# A nanobody against NapF: reading the interface residue by residue

The target is NapF, a ferredoxin-type protein, a family whose cysteine-rich motifs typically hold iron-sulfur clusters. The binder is a nanobody, and its three variable loops (CDR1, CDR2 and CDR3) do the work described here. Every statement about binding below is a prediction that rests on a modelled interface, as are the structures themselves; nothing was measured.

Target sequence (NapF): MVLSRRAFFTGQRNAVTGAIALPWWRHQAGCDGCGHCVTACETQIVQLRAGAFPQLDFQRGECTFCAACVDACPQPLFHPREQRPWQQRIRISHHCLSFQGVDCRSCQESCAQQAIVFRLTAHGIAQPETTPQHCTGCGACIAPCPVSATGLHHEPE

Starting nanobody: QVQLVESGGGLVQTGGSLRLSCAASGRTSSYYPTGWFRQAPGKEREFVSSINSIFDLIFYANSVKGRFTISRDNAKNTVYLQMNSLKAEDTAVYYCAAGGNYRPGEDKESDYAYWGQGTQVTVSS

Predicted starting complex, target first:
Amino acid sequence: MVLSRRAFFTGQRNAVTGAIALPWWRHQAGCDGCGHCVTACETQIVQLRAGAFPQLDFQRGECTFCAACVDACPQPLFHPREQRPWQQRIRISHHCLSFQGVDCRSCQESCAQQAIVFRLTAHGIAQPETTPQHCTGCGACIAPCPVSATGLHHEPE
Amino acid sequence: QVQLVESGGGLVQTGGSLRLSCAASGRTSSYYPTGWFRQAPGKEREFVSSINSIFDLIFYANSVKGRFTISRDNAKNTVYLQMNSLKAEDTAVYYCAAGGNYRPGEDKESDYAYWGQGTQVTVSS
Repeated sequence: MVLSRRAFFTGQRNAVTGAIALPWWRHQAGCDGCGHCVTACETQIVQLRAGAFPQLDFQRGECTFCAACVDACPQPLFHPREQRPWQQRIRISHHCLSFQGVDCRSCQESCAQQAIVFRLTAHGIAQPETTPQHCTGCGACIAPCPVSATGLHHEPE
Repeated sequence: QVQLVESGGGLVQTGGSLRLSCAASGRTSSYYPTGWFRQAPGKEREFVSSINSIFDLIFYANSVKGRFTISRDNAKNTVYLQMNSLKAEDTAVYYCAAGGNYRPGEDKESDYAYWGQGTQVTVSS
């Protein structure tokens, strides 16, 4: 089991999933733990623990991609803001209540990008369909899900 | 913080073309989603098109799809709306709008924090 978000000793191998770095993060050494990114975050989702790189907690809110964390960092730890912030895309697990026959649309209602659309089935319970190419990875759909079926997955181009 | 200035409106015949420009100034706005809305006399303002260059997201209202093209010149901090095959029902005041962050905007006015003054487009037969 992984002990920290910086991954054990030799890098981030087999790390516990769900650790989301900041948008545009380079994943390299140099963070001194100053906390400027935590203070700068408009939605207060950045967390910084000793010995770890800054990470996002989408239970507290969403990323608005304002780049305030990038601007606040005194170290060269971020890619240019003109680049795509990350390759994170929505994935909905089998725990979704709609796959269990319970009507729920919370994630669709939270998605501003129409990356989650519910299609009515023959049995009357609409089920989610995702359009990953519309997804920005903002995390807005994560906290509203009552069973934590929504999450972000790194999608290669 | 962000100021938007539209230009390129005017009078044009049915079937003609116009290109609208939306020049942004203020905070770095090259990352903000930008949209076009329009309001015909006596009607509610309606979505036309939006662009978010960071995520490669472009949206069009069904009424303009295939006729209008939105684009962005990041060096000039300007968004363009190329309007081809114009119809009388395209007559409206066209407004440029920009989001206050990178939150990808689409057809909801509430997602856009900054608005221009509008430019008149009149399509005559």

## How the starting design sits

The nanobody was modelled against a mostly loop-built surface of NapF. From CDR1, Y31 lay against the target's R81 and E82. From CDR2, I54 touched E82 and P85, F55 reached F65, P85 and T136, and L57 rested on H134. CDR3 covered the most ground. Its N101 sat against T64 and C66, and Y102 against W24 and F65. R103 formed a salt bridge with E62, while its backbone hydrogen-bonded to the backbone of T64. P104 lay on Q113 and T136 and made a backbone hydrogen bond to Q113, and E106 contacted A112 and Q114. The surface is thus mixed: greasy patches around F65 and P85, polar side chains around Q113 and T136, and charges at E62, R81, E82 and R84.

## The middle of CDR3: positions 103 and 105

The first round tested R to N at position 103, the residue holding the salt bridge to E62 and the backbone bond to T64. The substitution was classified as affinity-enhancing, a plain predicted gain, and became the best design so far. N103 gave up both of those interactions; it now lay against F65 and T136 and hydrogen-bonded to Q113 and T136. Nearby, F59 gained contact with H134 and E106 with Q114. A likely reason is that a compact, neutral amide suits these polar neighbours better than a long charged chain.

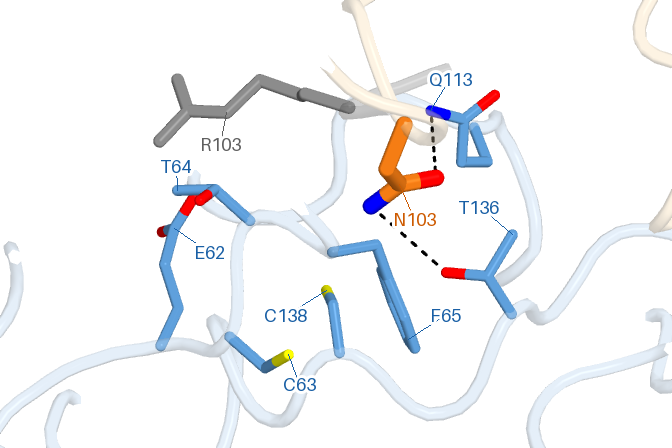
R to N at position 103, with the old side chain in gray, the new one in orange and target residues including E62, T64, F65, Q113 and T136 in blue. The close-ups each come from a single predicted structure, whose polar contacts are dashed; the text goes by what most predictions agree on, which may be fewer bonds.

The next round put G to M at position 105, where the glycine only grazed A112 and Q113. Compared with the best design so far, this was predicted to give looser binding, by a plain margin, and it was dropped. M105 did settle on A112, but F59 lost H134, N101 lost T64, and N103 lost its hydrogen bond to T136. The added bulk probably cost more in neighbouring contacts than it earned.

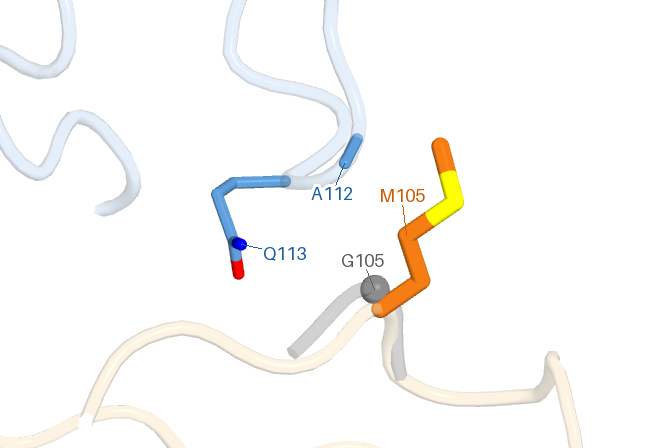
G to M at position 105, near A112 and Q113 of the target.

## CDR2 against the E82–P85 loop, and back to CDR3

Attention moved to CDR2 with I to E at position 54. I54 touched the target's E82 and P85. The change appeared strongly detrimental to predicted binding, and I54 stayed. The model offered no placement firm enough to read new contacts from. Putting a negative charge beside E82, in place of a greasy side chain, is the likely problem.

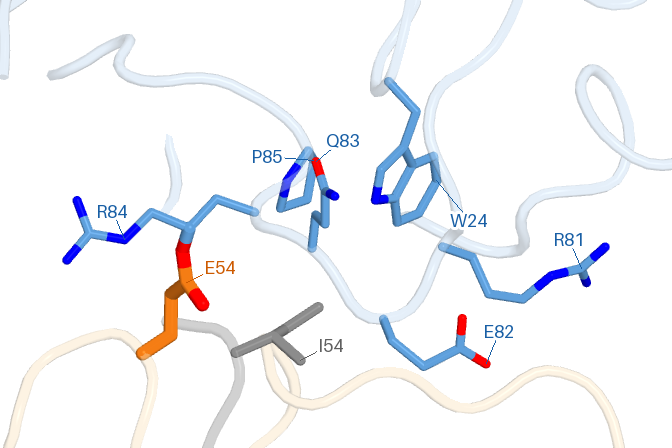
I to E at position 54, facing E82, P85 and their neighbours on the target.

Two substitutions then came together: F to Y at position 55 and N to T at position 103. F55 lay against F65, R84, P85 and T136, with a backbone hydrogen bond to R84; N103 held F65, T136 and Q113 as before. Examined for predicted binding, the double variant showed a large loss relative to the best design so far, which was kept. No reliable pose emerged. Y adds a polar hydroxyl to a largely greasy contact and T lacks N's amide, but the round cannot say which mattered.

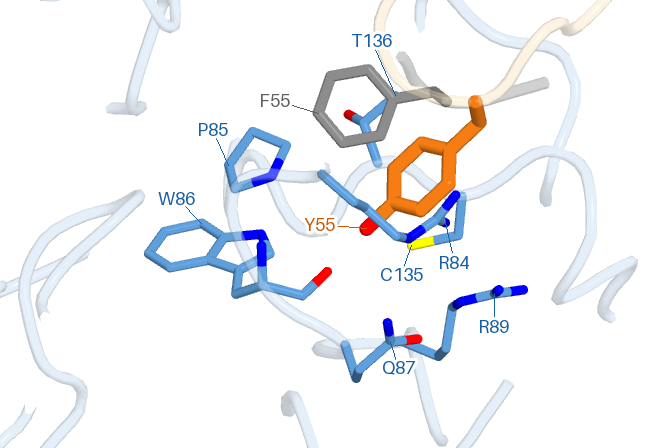
F to Y at position 55, laid onto the earlier design's pose, near R84, P85 and T136.

Position 105 returned with G to L, again replacing a glycine at the margin of A112 and Q113. The prediction was affinity-reducing, to a plain degree, so G105 remained. L105 found no lasting contact of its own, while I54 lost E82 and F59 lost H134. As with M, a bulkier side chain here seems to disturb its surroundings without repaying the cost.

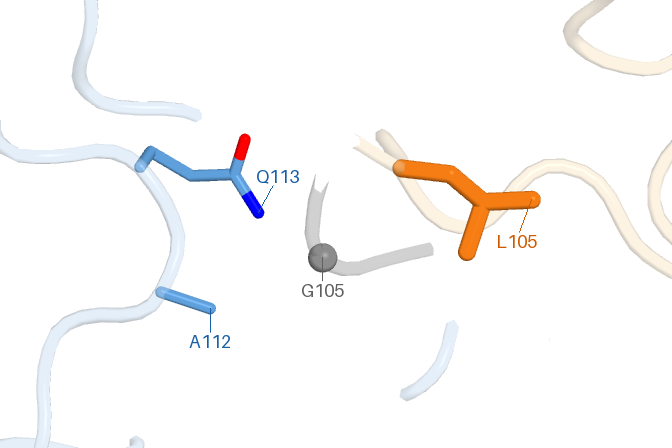
G to L at position 105, beside A112 and Q113.

The following round made F to E at position 59, where the phenylalanine rested on Q113 and H134. Against the best design so far, the substitution was predicted to produce far looser binding and was not carried forward. The modelled complex was too uncertain to show where E59 would go. The simplest inference is that the aromatic surface lying on these two residues was lost, and a charge does not replace it.

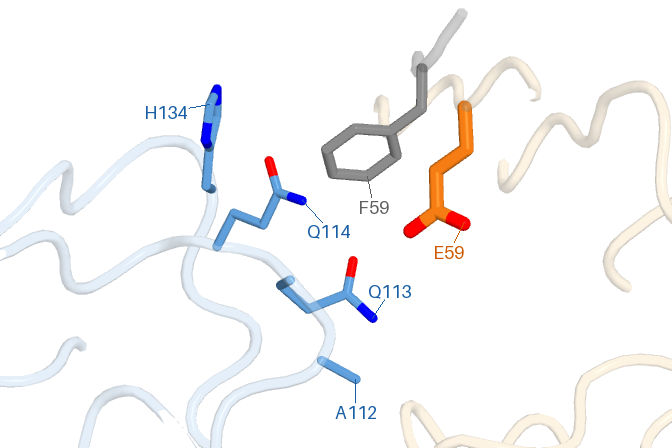
F to E at position 59, near Q113 and H134.

## CDR3 over the F65 patch: positions 101 and 102

Next came N to Y at position 101. N101 is a small side chain sitting against the target's T64 and C66. The substitution appeared severely detrimental to predicted binding, and N101 was retained. Its new contacts could not be read with any confidence. Tyrosine is much larger than asparagine, and there may be no room for it here.

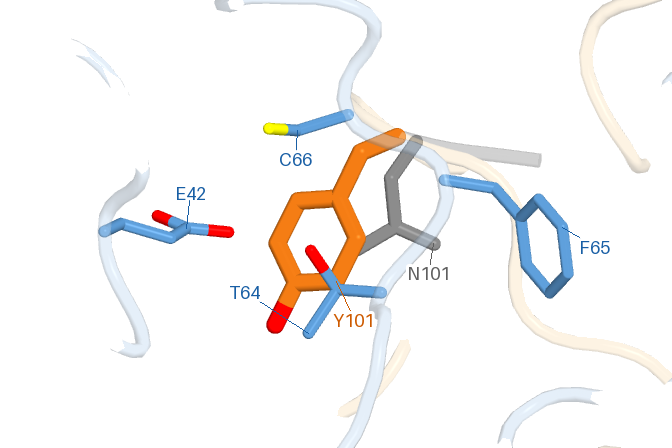
N to Y at position 101, laid onto the earlier design's pose, near T64, F65 and C66.

One residue along, the change was Y to D at position 102. Y102 lay against W24, F65 and R81, and its backbone hydrogen-bonded to the backbone of F65. Predicted binding showed a large loss relative to the best design so far, which stood unchanged. Again the model did not commit to a pose. Aspartate could in principle attract R81, but it brings no aromatic ring to W24 and F65, which is probably the greater cost.

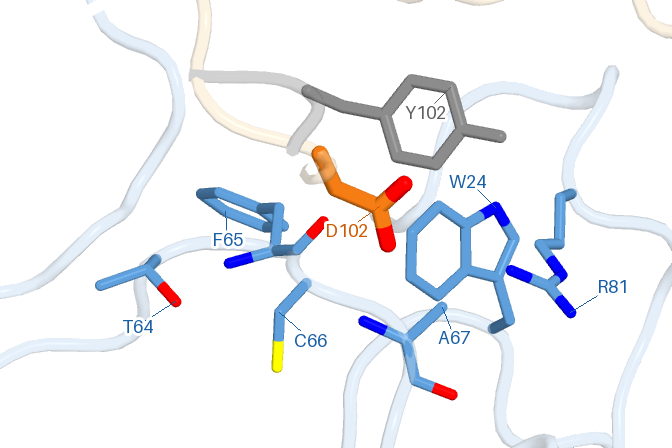
Y to D at position 102, laid onto the earlier design's pose, near W24, F65 and R81.

## Where the three loops meet the target

This round paired F to W at position 59 with N to D at position 103. F59 was touching Q113 and H134; N103 was packed on F65 and T136 and hydrogen-bonded to Q113 and T136. The pair was classified as strongly affinity-reducing, by prediction, and neither change was kept. No trustworthy arrangement came out of the modelling. W is bulkier than F, and D swaps a neutral amide for a negative charge; either could be at fault, and the result does not separate them.

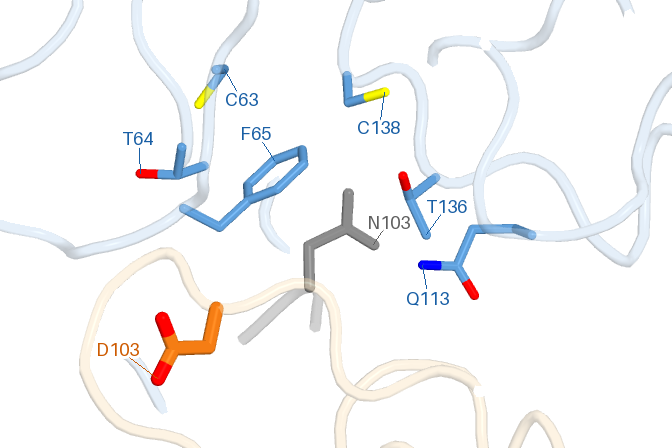
N to D at position 103, laid onto the earlier design's pose, near F65, Q113 and T136.

In CDR1, Y to E at position 31 replaced a tyrosine that lay on the target's E82. Compared with the best design so far, it was predicted to bind far more loosely, and Y31 was kept. The new side chain could not be placed dependably. Repulsion between two negative charges, E31 and E82, is the natural suspicion.

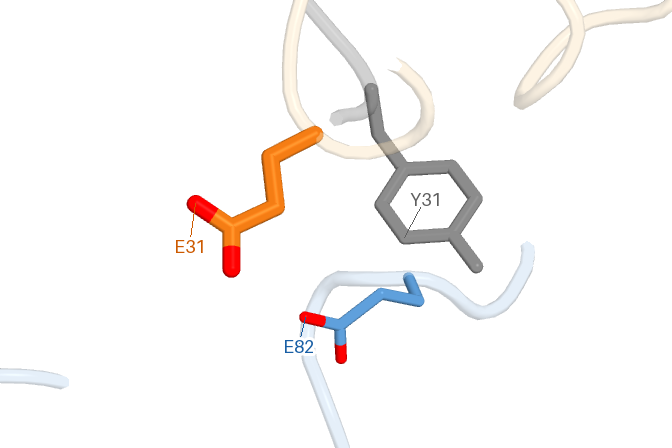
Y to E at position 31, facing E82.

Position 103 was then tested alone with N to Q, starting from the same asparagine with its contacts to F65, Q113 and T136. The substitution appeared heavily detrimental to predicted binding, so N103 stayed. No dependable contacts could be assigned to Q103. Since Q carries the same amide on a chain one carbon longer, size rather than polarity is the likely difference.

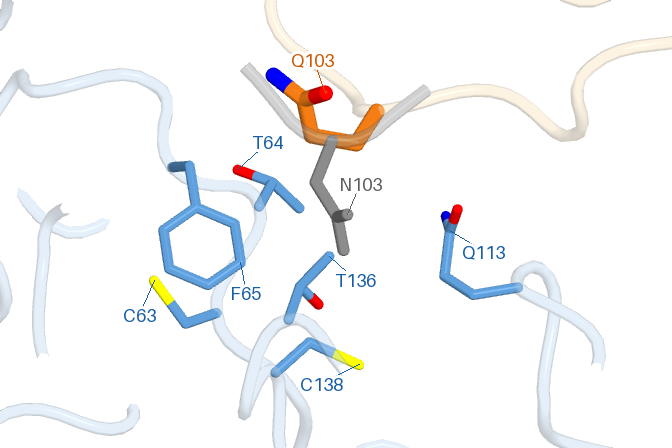
N to Q at position 103, near F65, Q113 and T136.

Another single substitution, N to D at position 101, altered the residue resting on T64 and C66. Predicted binding showed a large loss relative to the best design so far, which went forward as it was. The pose was once more too unsure to interpret. D is nearly the same size as N, so the added negative charge is the likelier cause.

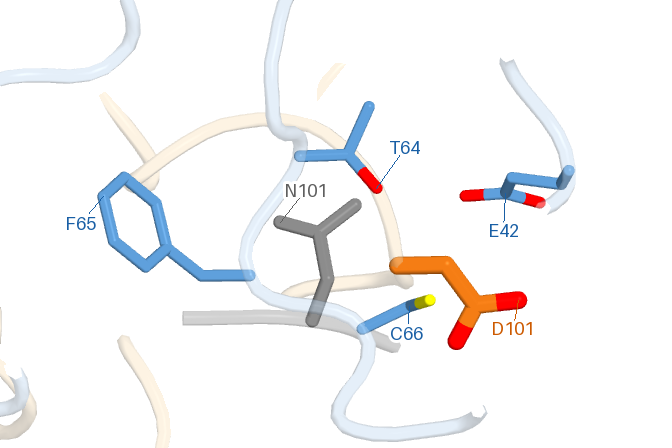
N to D at position 101, laid onto the earlier design's pose, near T64, F65 and C66.

Two loops changed at once in the next round, with Y to R at position 31 and N to L at position 101. Y31 had lain on E82, and N101 on T64 and C66. The prediction was strongly affinity-reducing, and both original residues were retained. No clear binding mode was found. R31 might have been expected to attract E82, yet any such benefit did not rescue the pair. L101 gives up N's polarity, but blame cannot be divided.

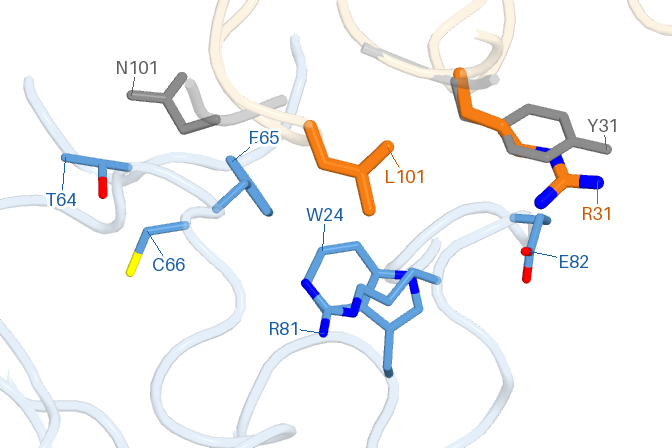
Y to R at position 31 and N to L at position 101, laid onto the earlier design's pose, near T64, C66, R81 and E82.

## CDR1 behind the contact, and the far stretch of CDR3

The round at position 32 changed Y to L. Y32, next door to the contacting Y31, had no lasting contact with the target. Compared with the best design so far, the substitution was predicted to produce tighter binding, a plain gain, and it became the new best. L32 made no lasting contact either, and the contacts do not explain the improvement.

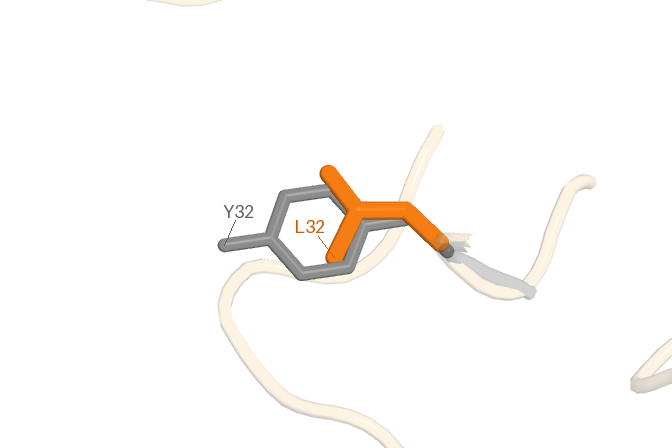
Y to L at position 32, with no target residue close enough to be drawn.

Working from that design, the next round joined E to I at position 106 with D to Y at position 107. E106 hydrogen-bonded to Q114 and packed on it; D107 touched nothing steadily. The pair appeared beneficial to predicted binding, again by a plain margin, and both changes were adopted. I106 now lay on Q113 and Q114, with a backbone-to-backbone hydrogen bond to A112, and Y107 rested on Q114. Replacing two acidic residues with larger uncharged ones probably gave more contact surface, though the round does not show how much each contributed.

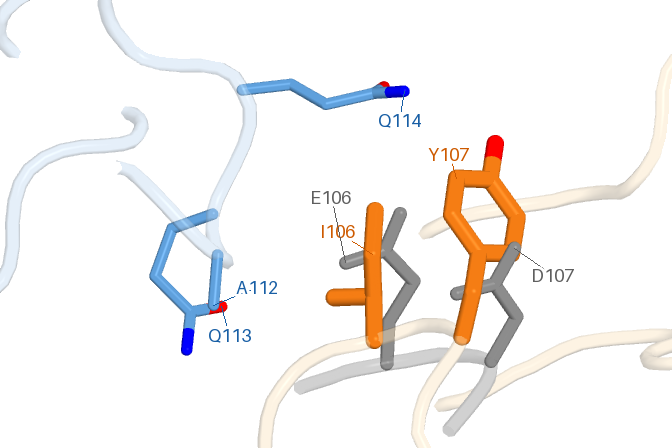
E to I at position 106 and D to Y at position 107, near A112, Q113 and Q114.

## The aromatic anchors: positions 31, 55 and 102

Y to L at position 31 and F to V at position 55 were made together. Y31 lay on E82; F55 held F65, P85 and T136, with its backbone bond to R84. Predicted binding showed a large loss relative to the best design so far, and neither substitution was kept. L31 touched R81 and E82, so contact there survived. V55 kept the backbone bond and T136 but lost F65 and P85. Elsewhere Y102 gained C66, while I54 lost E82 and N101 lost both T64 and C66. The smaller, non-aromatic V is a plausible contributor, but the two changes were never separated.

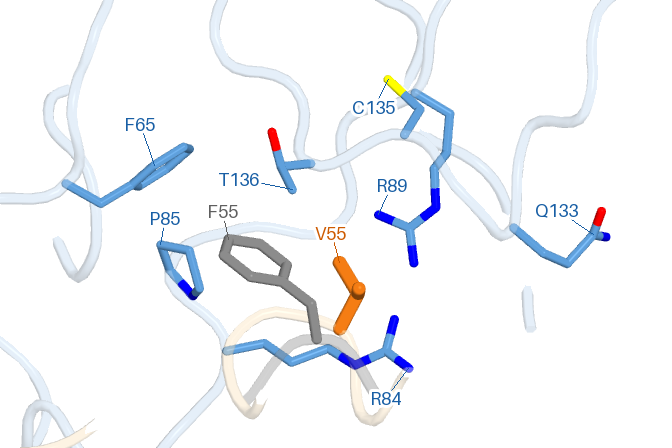
F to V at position 55, near F65, R84, P85 and T136.

Finally, Y to F at position 102 removed only a hydroxyl from the side chain on W24, F65 and R81. It was classified as affinity-neutral, by prediction, and Y102 was left in place. F102 made the same contacts, including the backbone bond to F65. The ring seems to matter here, and the hydroxyl hardly at all.

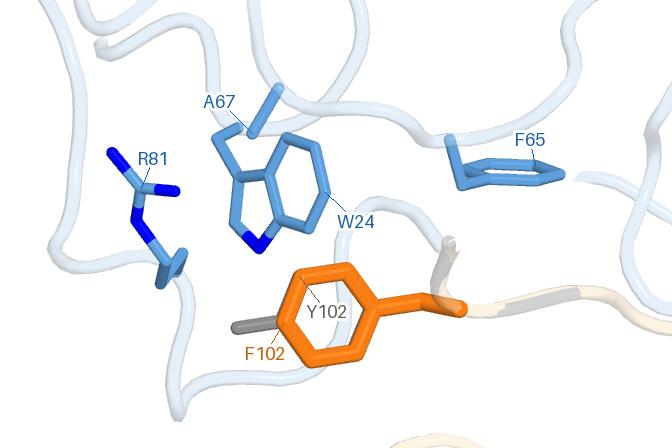
Y to F at position 102, near W24, F65 and R81.

The overall best was therefore the design carrying N103, L32, I106 and Y107, predicted to bind far better than the start.

Final nanobody: QVQLVESGGGLVQTGGSLRLSCAASGRTSSYLPTGWFRQAPGKEREFVSSINSIFDLIFYANSVKGRFTISRDNAKNTVYLQMNSLKAEDTAVYYCAAGGNYNPGIYKESDYAYWGQGTQVTVSS

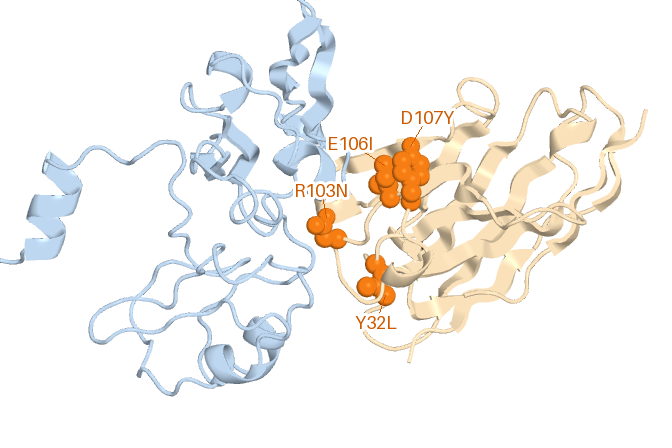
The whole final complex, with the target in pale blue, the binder in pale orange and the side chains that differ from the start as orange spheres.

## What this surface of NapF wants from a binder

The predictions favor aromatic side chains at three places: Y or F at 102, over W24, F65 and R81; F at 55, over F65 and P85; and F at 59, by H134. The case for 102 is the clearest, since F matched Y while D failed. At 55, both alternatives were tried only alongside other changes, so the preference is less certain. At 59, E failed alone and W only in a pair.

Positions 101 and 103 favor asparagine. At 101, both a larger ring and a negative charge were predicted to be costly. At 103, N outdid R, and even Q was too much; T and D were tested only in pairs. Position 105 favors glycine, as both larger side chains cost neighbouring contacts.

Near E82, the predictions favor a greasy residue at 54 and Y at 31, and they warn against glutamate at either. Acid is not ruled out everywhere: in the final model, the binder's D56 forms a salt bridge with the target's R84. Along A112 to Q114, I106 and Y107 are favored as a pair. L at 32 is favored too, for reasons the contacts leave open.